Interviewer: The target is NIF system FeS cluster assembly NifU C-terminal domain-containing protein, with this sequence: MREKVIQVLEQVRPFLQRDGGDVEFVDVDENGVVKVKLRGACGSCPGALYTLKNGIERTLKQHVPEVKEVVRVE

The starting antibody Fv, numbered sequentially along each chain, is: VH: EVQLVESGGGLVQPGGSLRLSCAASGFTISNLYMHWVRQAPGKGLEWVAYINPGRGSTDYADSVKGRFTISADTSKNTAYLQMNSLRAEDTAVYYCSRDDEDLSFIRPLAYWGQGTLVTVSS VL: DIQMTQSPSSLSASVGDRVTITCRASQAIKNAVAWYQQKPGKAPKLLIYAAALLQSGVPSRFSGSGSGTDFTLTISSLQPEDFATYYCQSLDKKATFGQGTKVEIK

Predicted starting complex, target first:
Amino acid sequence: MREKVIQVLEQVRPFLQRDGGDVEFVDVDENGVVKVKLRGACGSCPGALYTLKNGIERTLKQHVPEVKEVVRVE
Amino acid sequence: EVQLVESGGGLVQPGGSLRLSCAASGFTISNLYMHWVRQAPGKGLEWVAYINPGRGSTDYADSVKGRFTISADTSKNTAYLQMNSLRAEDTAVYYCSRDDEDLSFIRPLAYWGQGTLVTVSS
Amino acid sequence: DIQMTQSPSSLSASVGDRVTITCRASQAIKNAVAWYQQKPGKAPKLLIYAAALLQSGVPSRFSGSGSGTDFTLTISSLQPEDFATYYCQSLDKKATFGQGTKVEIK
């Protein structure tokens, strides 16, 4: 699970980076809760970060079925 | 269910004008990238234009810039392609397409309409 | 603008064959590539995005790989419903398509 999560996040990172953002893998627990640090384009507006988190979560769930949710950490 | 329905295609003479419509249902177009992609008979796909109504963002392929205008009416949930100064090489099936709302930072063309045929002939 | 060049322009294959289609970008675009399938008289269908991520509902015999300028779509065991034309597309800039690869029954 952990290796697959990291692989999928690495495929997503270039798209965030082209807009000035990024995503960093922090951890994944035995229940499938993935922790990430997330930076959006225009200085990390809360609404924009919520939209990015939802897209990353959907992508992870599609490709790593064991993933239950994605949470942002600071 | 997401659905895109193009209309407004037909036969037109060179130099003429035509307006295509893309009626959307199952989602709201106000904050998504809507695209037009065309395919000449027996040829490949060619991207034409996009609009994001919420961001006020548009862009065009060089082959149509200055002649085509993409627009949207969010109250009717419809995107439009105004085509002016039409040429024979504009003959194509015109598809309306939309990216995935959650994958808007990646913007793959996840949803497509059935297409509408535009024929530019004397 | 980015140009996408597909190879081959067409190929003939049998059911069960492994099929490989390549796409080359005129500039490095990291993994900003999508792949589409199109059958005659139908709209294109998204198969793969971000070079290697399989779209929901697409069979696992489809896979994508590549980074930078060289990208590959692979069908591991060709099925009768896979005879179609395939397009790559740049996601890095304007949505530039390759010229297509027609996969025909042998």

Designer: Every structure and binding outcome here is a computed prediction, not a measurement.

Interviewer: The first round is VL L91Y, in CDR-L3. The leucine lies against target F15 and hydrogen-bonds to target R18 through the backbone. Would this count as affinity maturation?

Designer: No, it is predicted to erode affinity, so the starting design remains the incumbent. Tyrosine keeps the F15 contact but loses the hydrogen bond. VL D92 gains a salt bridge to target R18, while VH F105 loses its contacts with target V12, R18 and G55. The site probably needs a close fit, and the ring seems to disturb its neighbors.

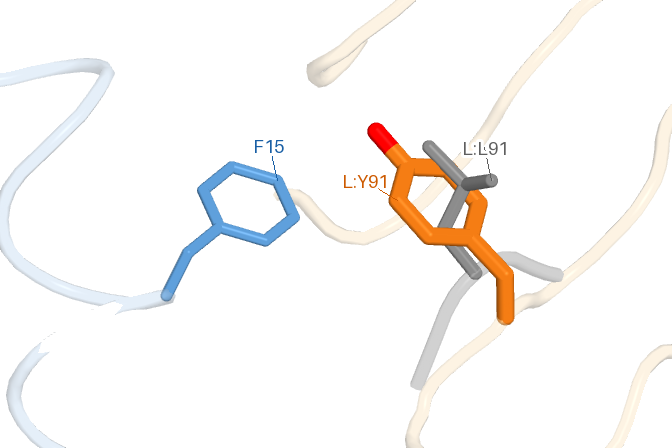
VL L91Y beside target F15, with the old side chain gray, the new one orange and the target blue. The close-ups each come from a single predicted structure, whose polar contacts are dashed; the description keeps to bonds found in a majority of the models.

Interviewer: Next is VL A52V, in CDR-L2, where alanine makes no lasting contact with the target. Is it likely to gain or lose affinity?

Designer: The prediction is a gain, and it becomes the incumbent. Valine reaches target Q11. Its two extra methyl groups probably cover surface that alanine is too short to touch.

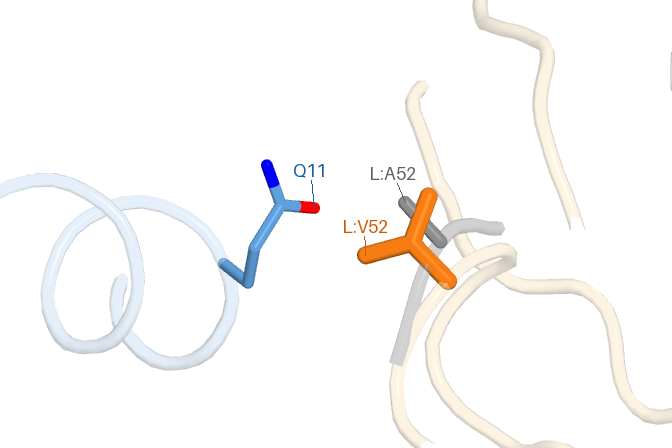
VL A52V with target Q11.

Interviewer: Framework residue VL Y49 only grazes target T59, Q62 and H63. With VL Y49H, would the binder hold on more firmly?

Designer: No, much less firmly in the prediction, so tyrosine stays. Histidine makes no consistent target contact. Such light contacts hardly explain so large a loss, though tyrosine may also support the nearby loops.

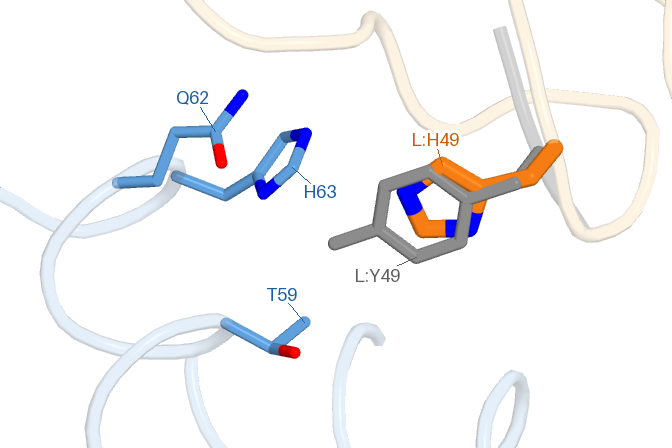
VL Y49H with target T59, Q62 and H63.

Interviewer: VH D99, in CDR-H3, does not regularly touch the target. Would VH D99L mature affinity?

Designer: Yes, computed affinity improves, and the substitution joins VL A52V in the incumbent. Leucine doesn't engage the target either, but VH F105 now meets target F15, and VH R107 forms a salt bridge with target D19. I infer that a nonpolar side chain here settles the loop in a more useful shape.

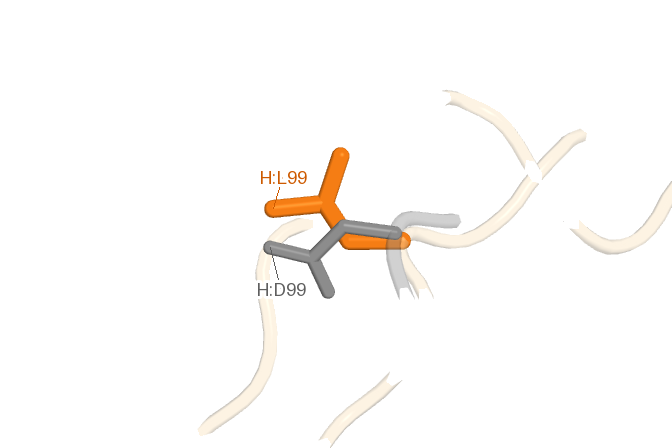
VH D99L, with no target residue near enough to draw.

Interviewer: Back to VL L91, with its contact to target F15 and backbone bond to target R18. Is VL L91W likely to gain or lose?

Designer: It is expected to lose a great deal of affinity, so leucine stays. Tryptophan preserves the backbone bond but gives up F15. Its double ring is hydrophobic, yet probably the wrong shape for this space.

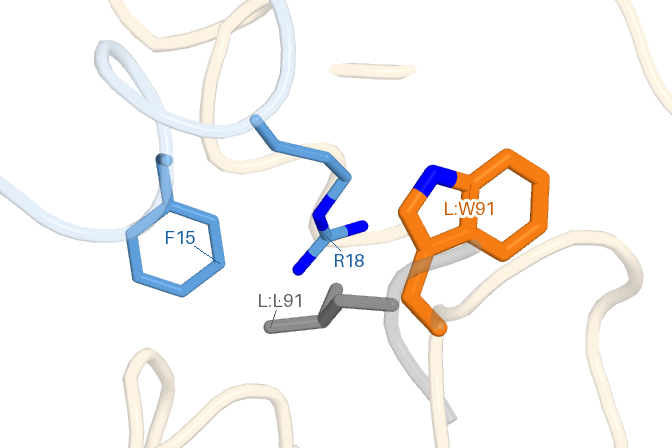
VL L91W with target F15 and R18.

Interviewer: VH L103, in CDR-H3, rests against target G55. Would VH L103P give a firmer hold?

Designer: No, the predicted hold is far weaker, and the incumbent stands. The variant has no reliable bound arrangement, so I can't describe its contacts. Proline restricts the backbone and removes an amide hydrogen, which could distort the loop.

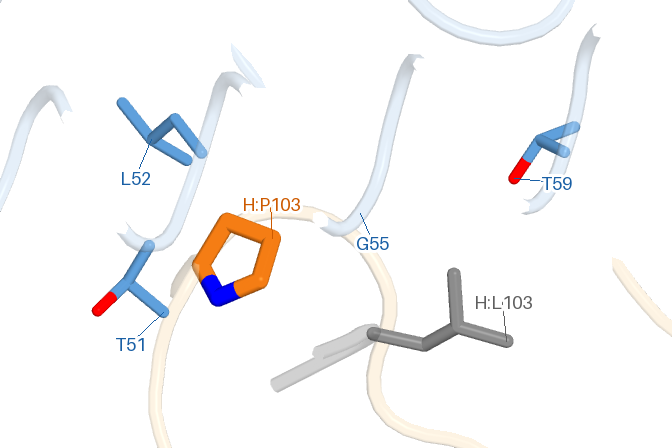
VH L103P laid onto the earlier design's pose, with target T51, L52, G55 and T59.

Interviewer: VH R107, in CDR-H3, pairs with target D19 but also sits near the like-charged target R18. Is VH R107D a maturing change?

Designer: No, it sharply erodes predicted affinity and is dropped. Where this variant would sit on the target is uncertain. Aspartate might seem to suit R18, but it would replace the attraction to D19 with repulsion, which plausibly matters more.

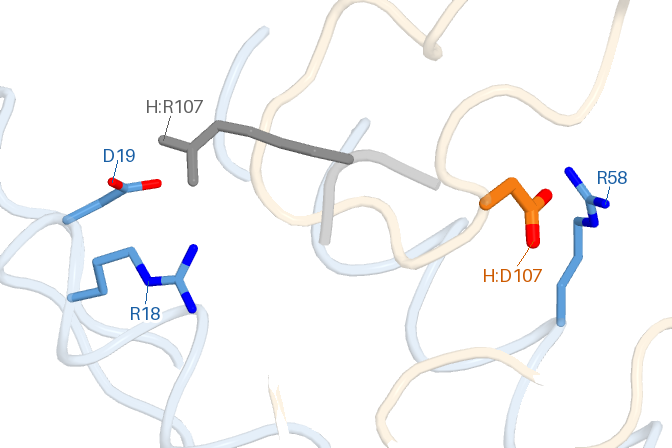
VH R107D laid onto the earlier design's pose, with target R18, D19 and R58.

Interviewer: VH L99 has no direct hold on the target. Would you expect VH L99T to gain or lose affinity?

Designer: I expect a loss, so leucine is kept. Threonine also stays clear of the target, and the contacts don't explain the difference. Since leucine outperforms both aspartate and threonine, hydrophobic bulk may matter here, beyond simply removing a charge.

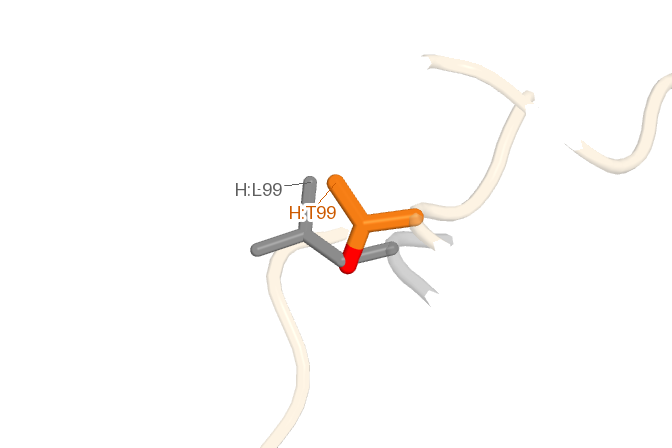
VH L99T, with no target residue within drawing range.

Interviewer: VL L91 still touches target F15 and R18. Would VL L91V bind more firmly?

Designer: No, it is modeled to bind far less firmly and is set aside. Valine only brushes those two residues. VL N31 picks up target P14, but VH F105 loses target F15, and VH R107 loses its bridge to target D19. With both larger and smaller replacements faring worse, leucine's particular length and shape seem to matter.

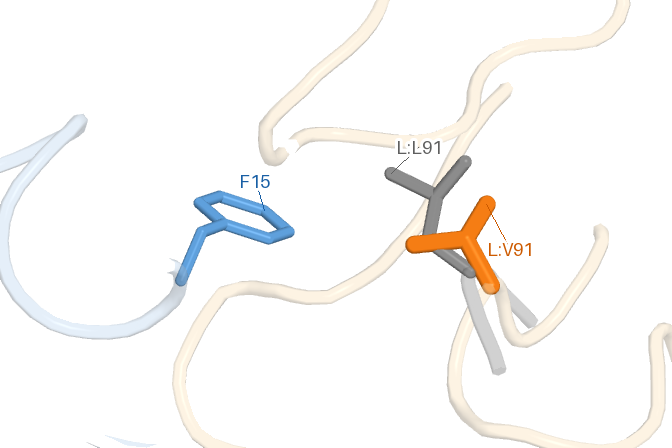
VL L91V with target F15.

Interviewer: VH F105, in CDR-H3, nestles among target V12, F15, L16 and L52. Would VH F105I mature affinity?

Designer: No, predicted affinity falls steeply, and phenylalanine remains. Of those four target residues, isoleucine keeps only L16, adding contact with G55 and a backbone bond to R18. VL K30 gains a hydrogen bond to target Q17, while VH D100 loses its salt bridge to target R58. This hydrophobic patch probably needs a broad ring to span it.

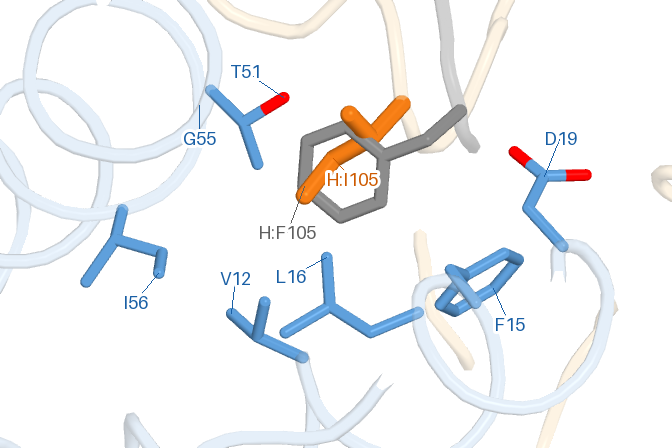
VH F105I with target V12, F15, L16, D19, T51, G55 and I56.

Interviewer: VL L53, in CDR-L2, leans on target H63. Is VL L53G a likely gain or loss?

Designer: A large predicted loss, leaving the incumbent unchanged. No dependable binding mode emerges. Glycine removes the side chain and loosens the backbone, and either could weaken this edge of the interface.

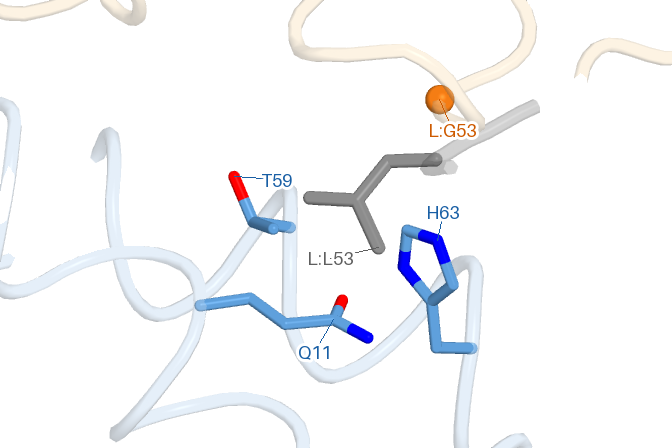
VL L53G with target Q11, T59 and H63.

Interviewer: VH P108, in CDR-H3, makes no persistent target contact. Would VH P108M tighten the hold?

Designer: Yes, the computed hold is firmer, and the substitution is carried into the incumbent. Methionine doesn't engage the target itself, but VH D102 gains contact with target G55. Replacing proline may let the loop adjust, although that single contact is a thin explanation.

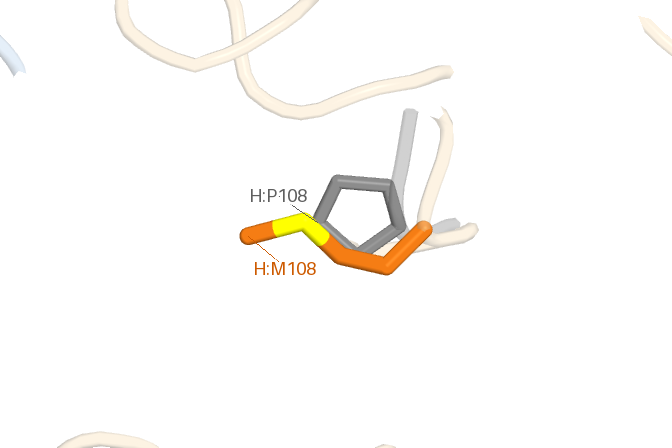
VH P108M, with no target residue close enough to show.

Interviewer: VH F105 now contacts target V12, F15, L16 and L52, with a backbone bond to target R18. Would VH F105S be affinity-maturing?

Designer: No, it is predicted to erode affinity severely and isn't kept. Serine retains F15 and the backbone bond but loses the other three. Small and polar, it probably leaves the aliphatic part of the patch uncovered.

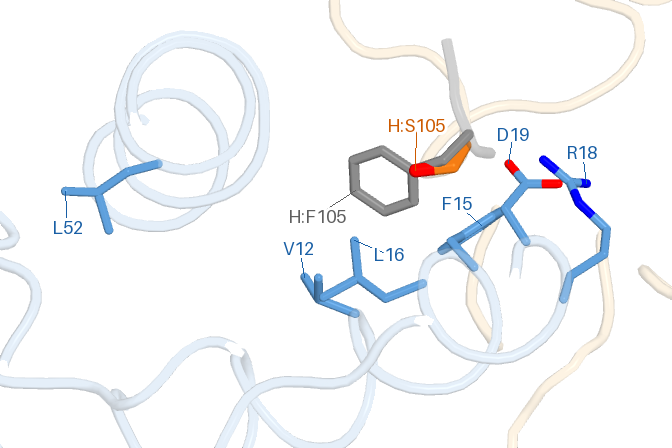
VH F105S with target V12, F15, L16, R18, D19 and L52.

Interviewer: VH D102, in CDR-H3, touches target N54 and G55 and forms a salt bridge with target R58. Does VH D102Y gain or lose?

Designer: Likely neither; predicted affinity roughly holds, and the incumbent keeps aspartate. Tyrosine gives up the salt bridge, retains N54 and G55, and reaches target T51. The added surface may offset the lost charge pair.

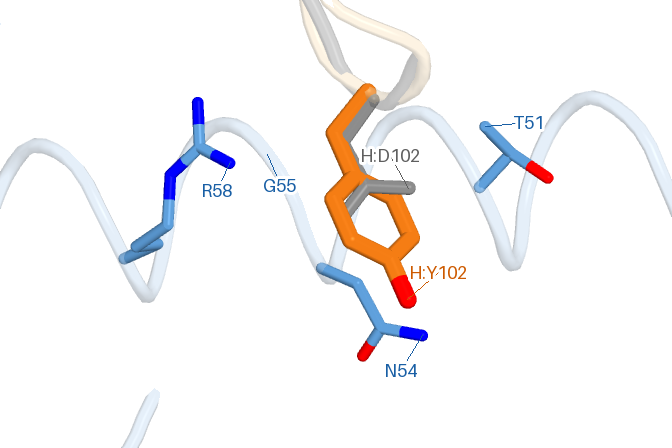
VH D102Y with target T51, N54, G55 and R58.

Interviewer: VL Y49 still skims target T59, Q62 and H63. Would VL Y49D hold more firmly?

Designer: No, far less firmly by prediction, so it is rejected. The variant cannot be placed on the target with confidence. As with histidine, a smaller, more polar residue may fail to supply tyrosine's structural support.

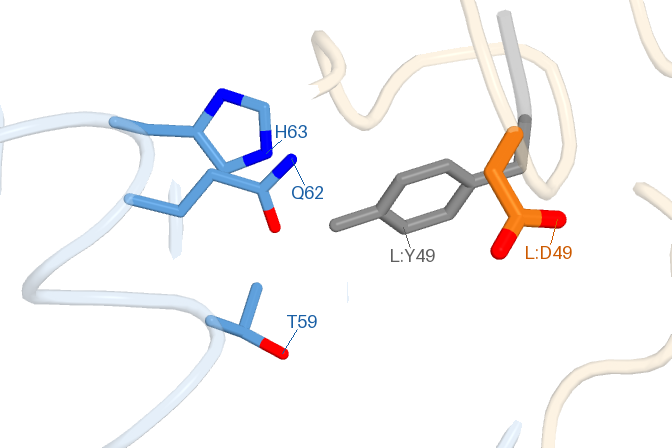
VL Y49D with target T59, Q62 and H63.

Interviewer: Which design comes out best overall?

Designer: The one combining VL A52V with VH D99L/P108M. It is predicted to bind far better than the start, with a confidently modeled interface. Its sequence is: VH: EVQLVESGGGLVQPGGSLRLSCAASGFTISNLYMHWVRQAPGKGLEWVAYINPGRGSTDYADSVKGRFTISADTSKNTAYLQMNSLRAEDTAVYYCSRLDEDLSFIRMLAYWGQGTLVTVSS VL: DIQMTQSPSSLSASVGDRVTITCRASQAIKNAVAWYQQKPGKAPKLLIYAAVLLQSGVPSRFSGSGSGTDFTLTISSLQPEDFATYYCQSLDKKATFGQGTKVEIK

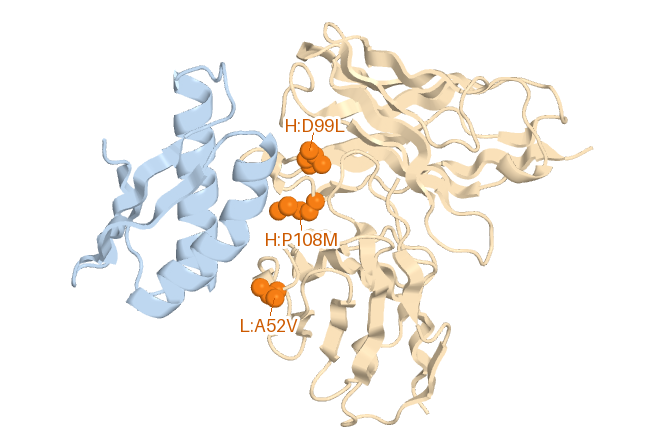
The final complex, with the target pale blue, the binder pale orange and the side chains that differ from the start as orange spheres.

Interviewer: What does this target want from a binder?

Designer: The predictions favor hydrophobic coverage of its helical face. The aromatic VH F105 spans target V12, F15, L16 and L52, while VH I106 and VL N31, A32, A50 and L91 surround target F15. Leucine fits best among the residues tried at VL 91. Nonpolar VL V52 and L53 cover target Q11, with the latter also reaching target H63.

Around that core, they favor a positive VH R107 for target D19 and an acidic VH D100 for target R58, while VH 102 accepts aspartate or tyrosine. Residues with little direct contact count too: leucine at VH 99, methionine at VH 108 and tyrosine at VL 49.

They argue against shrinking VH F105 or VL Y49, resizing VL L91, reversing the charge at VH 107, and placing proline at VH 103 or glycine at VL 53.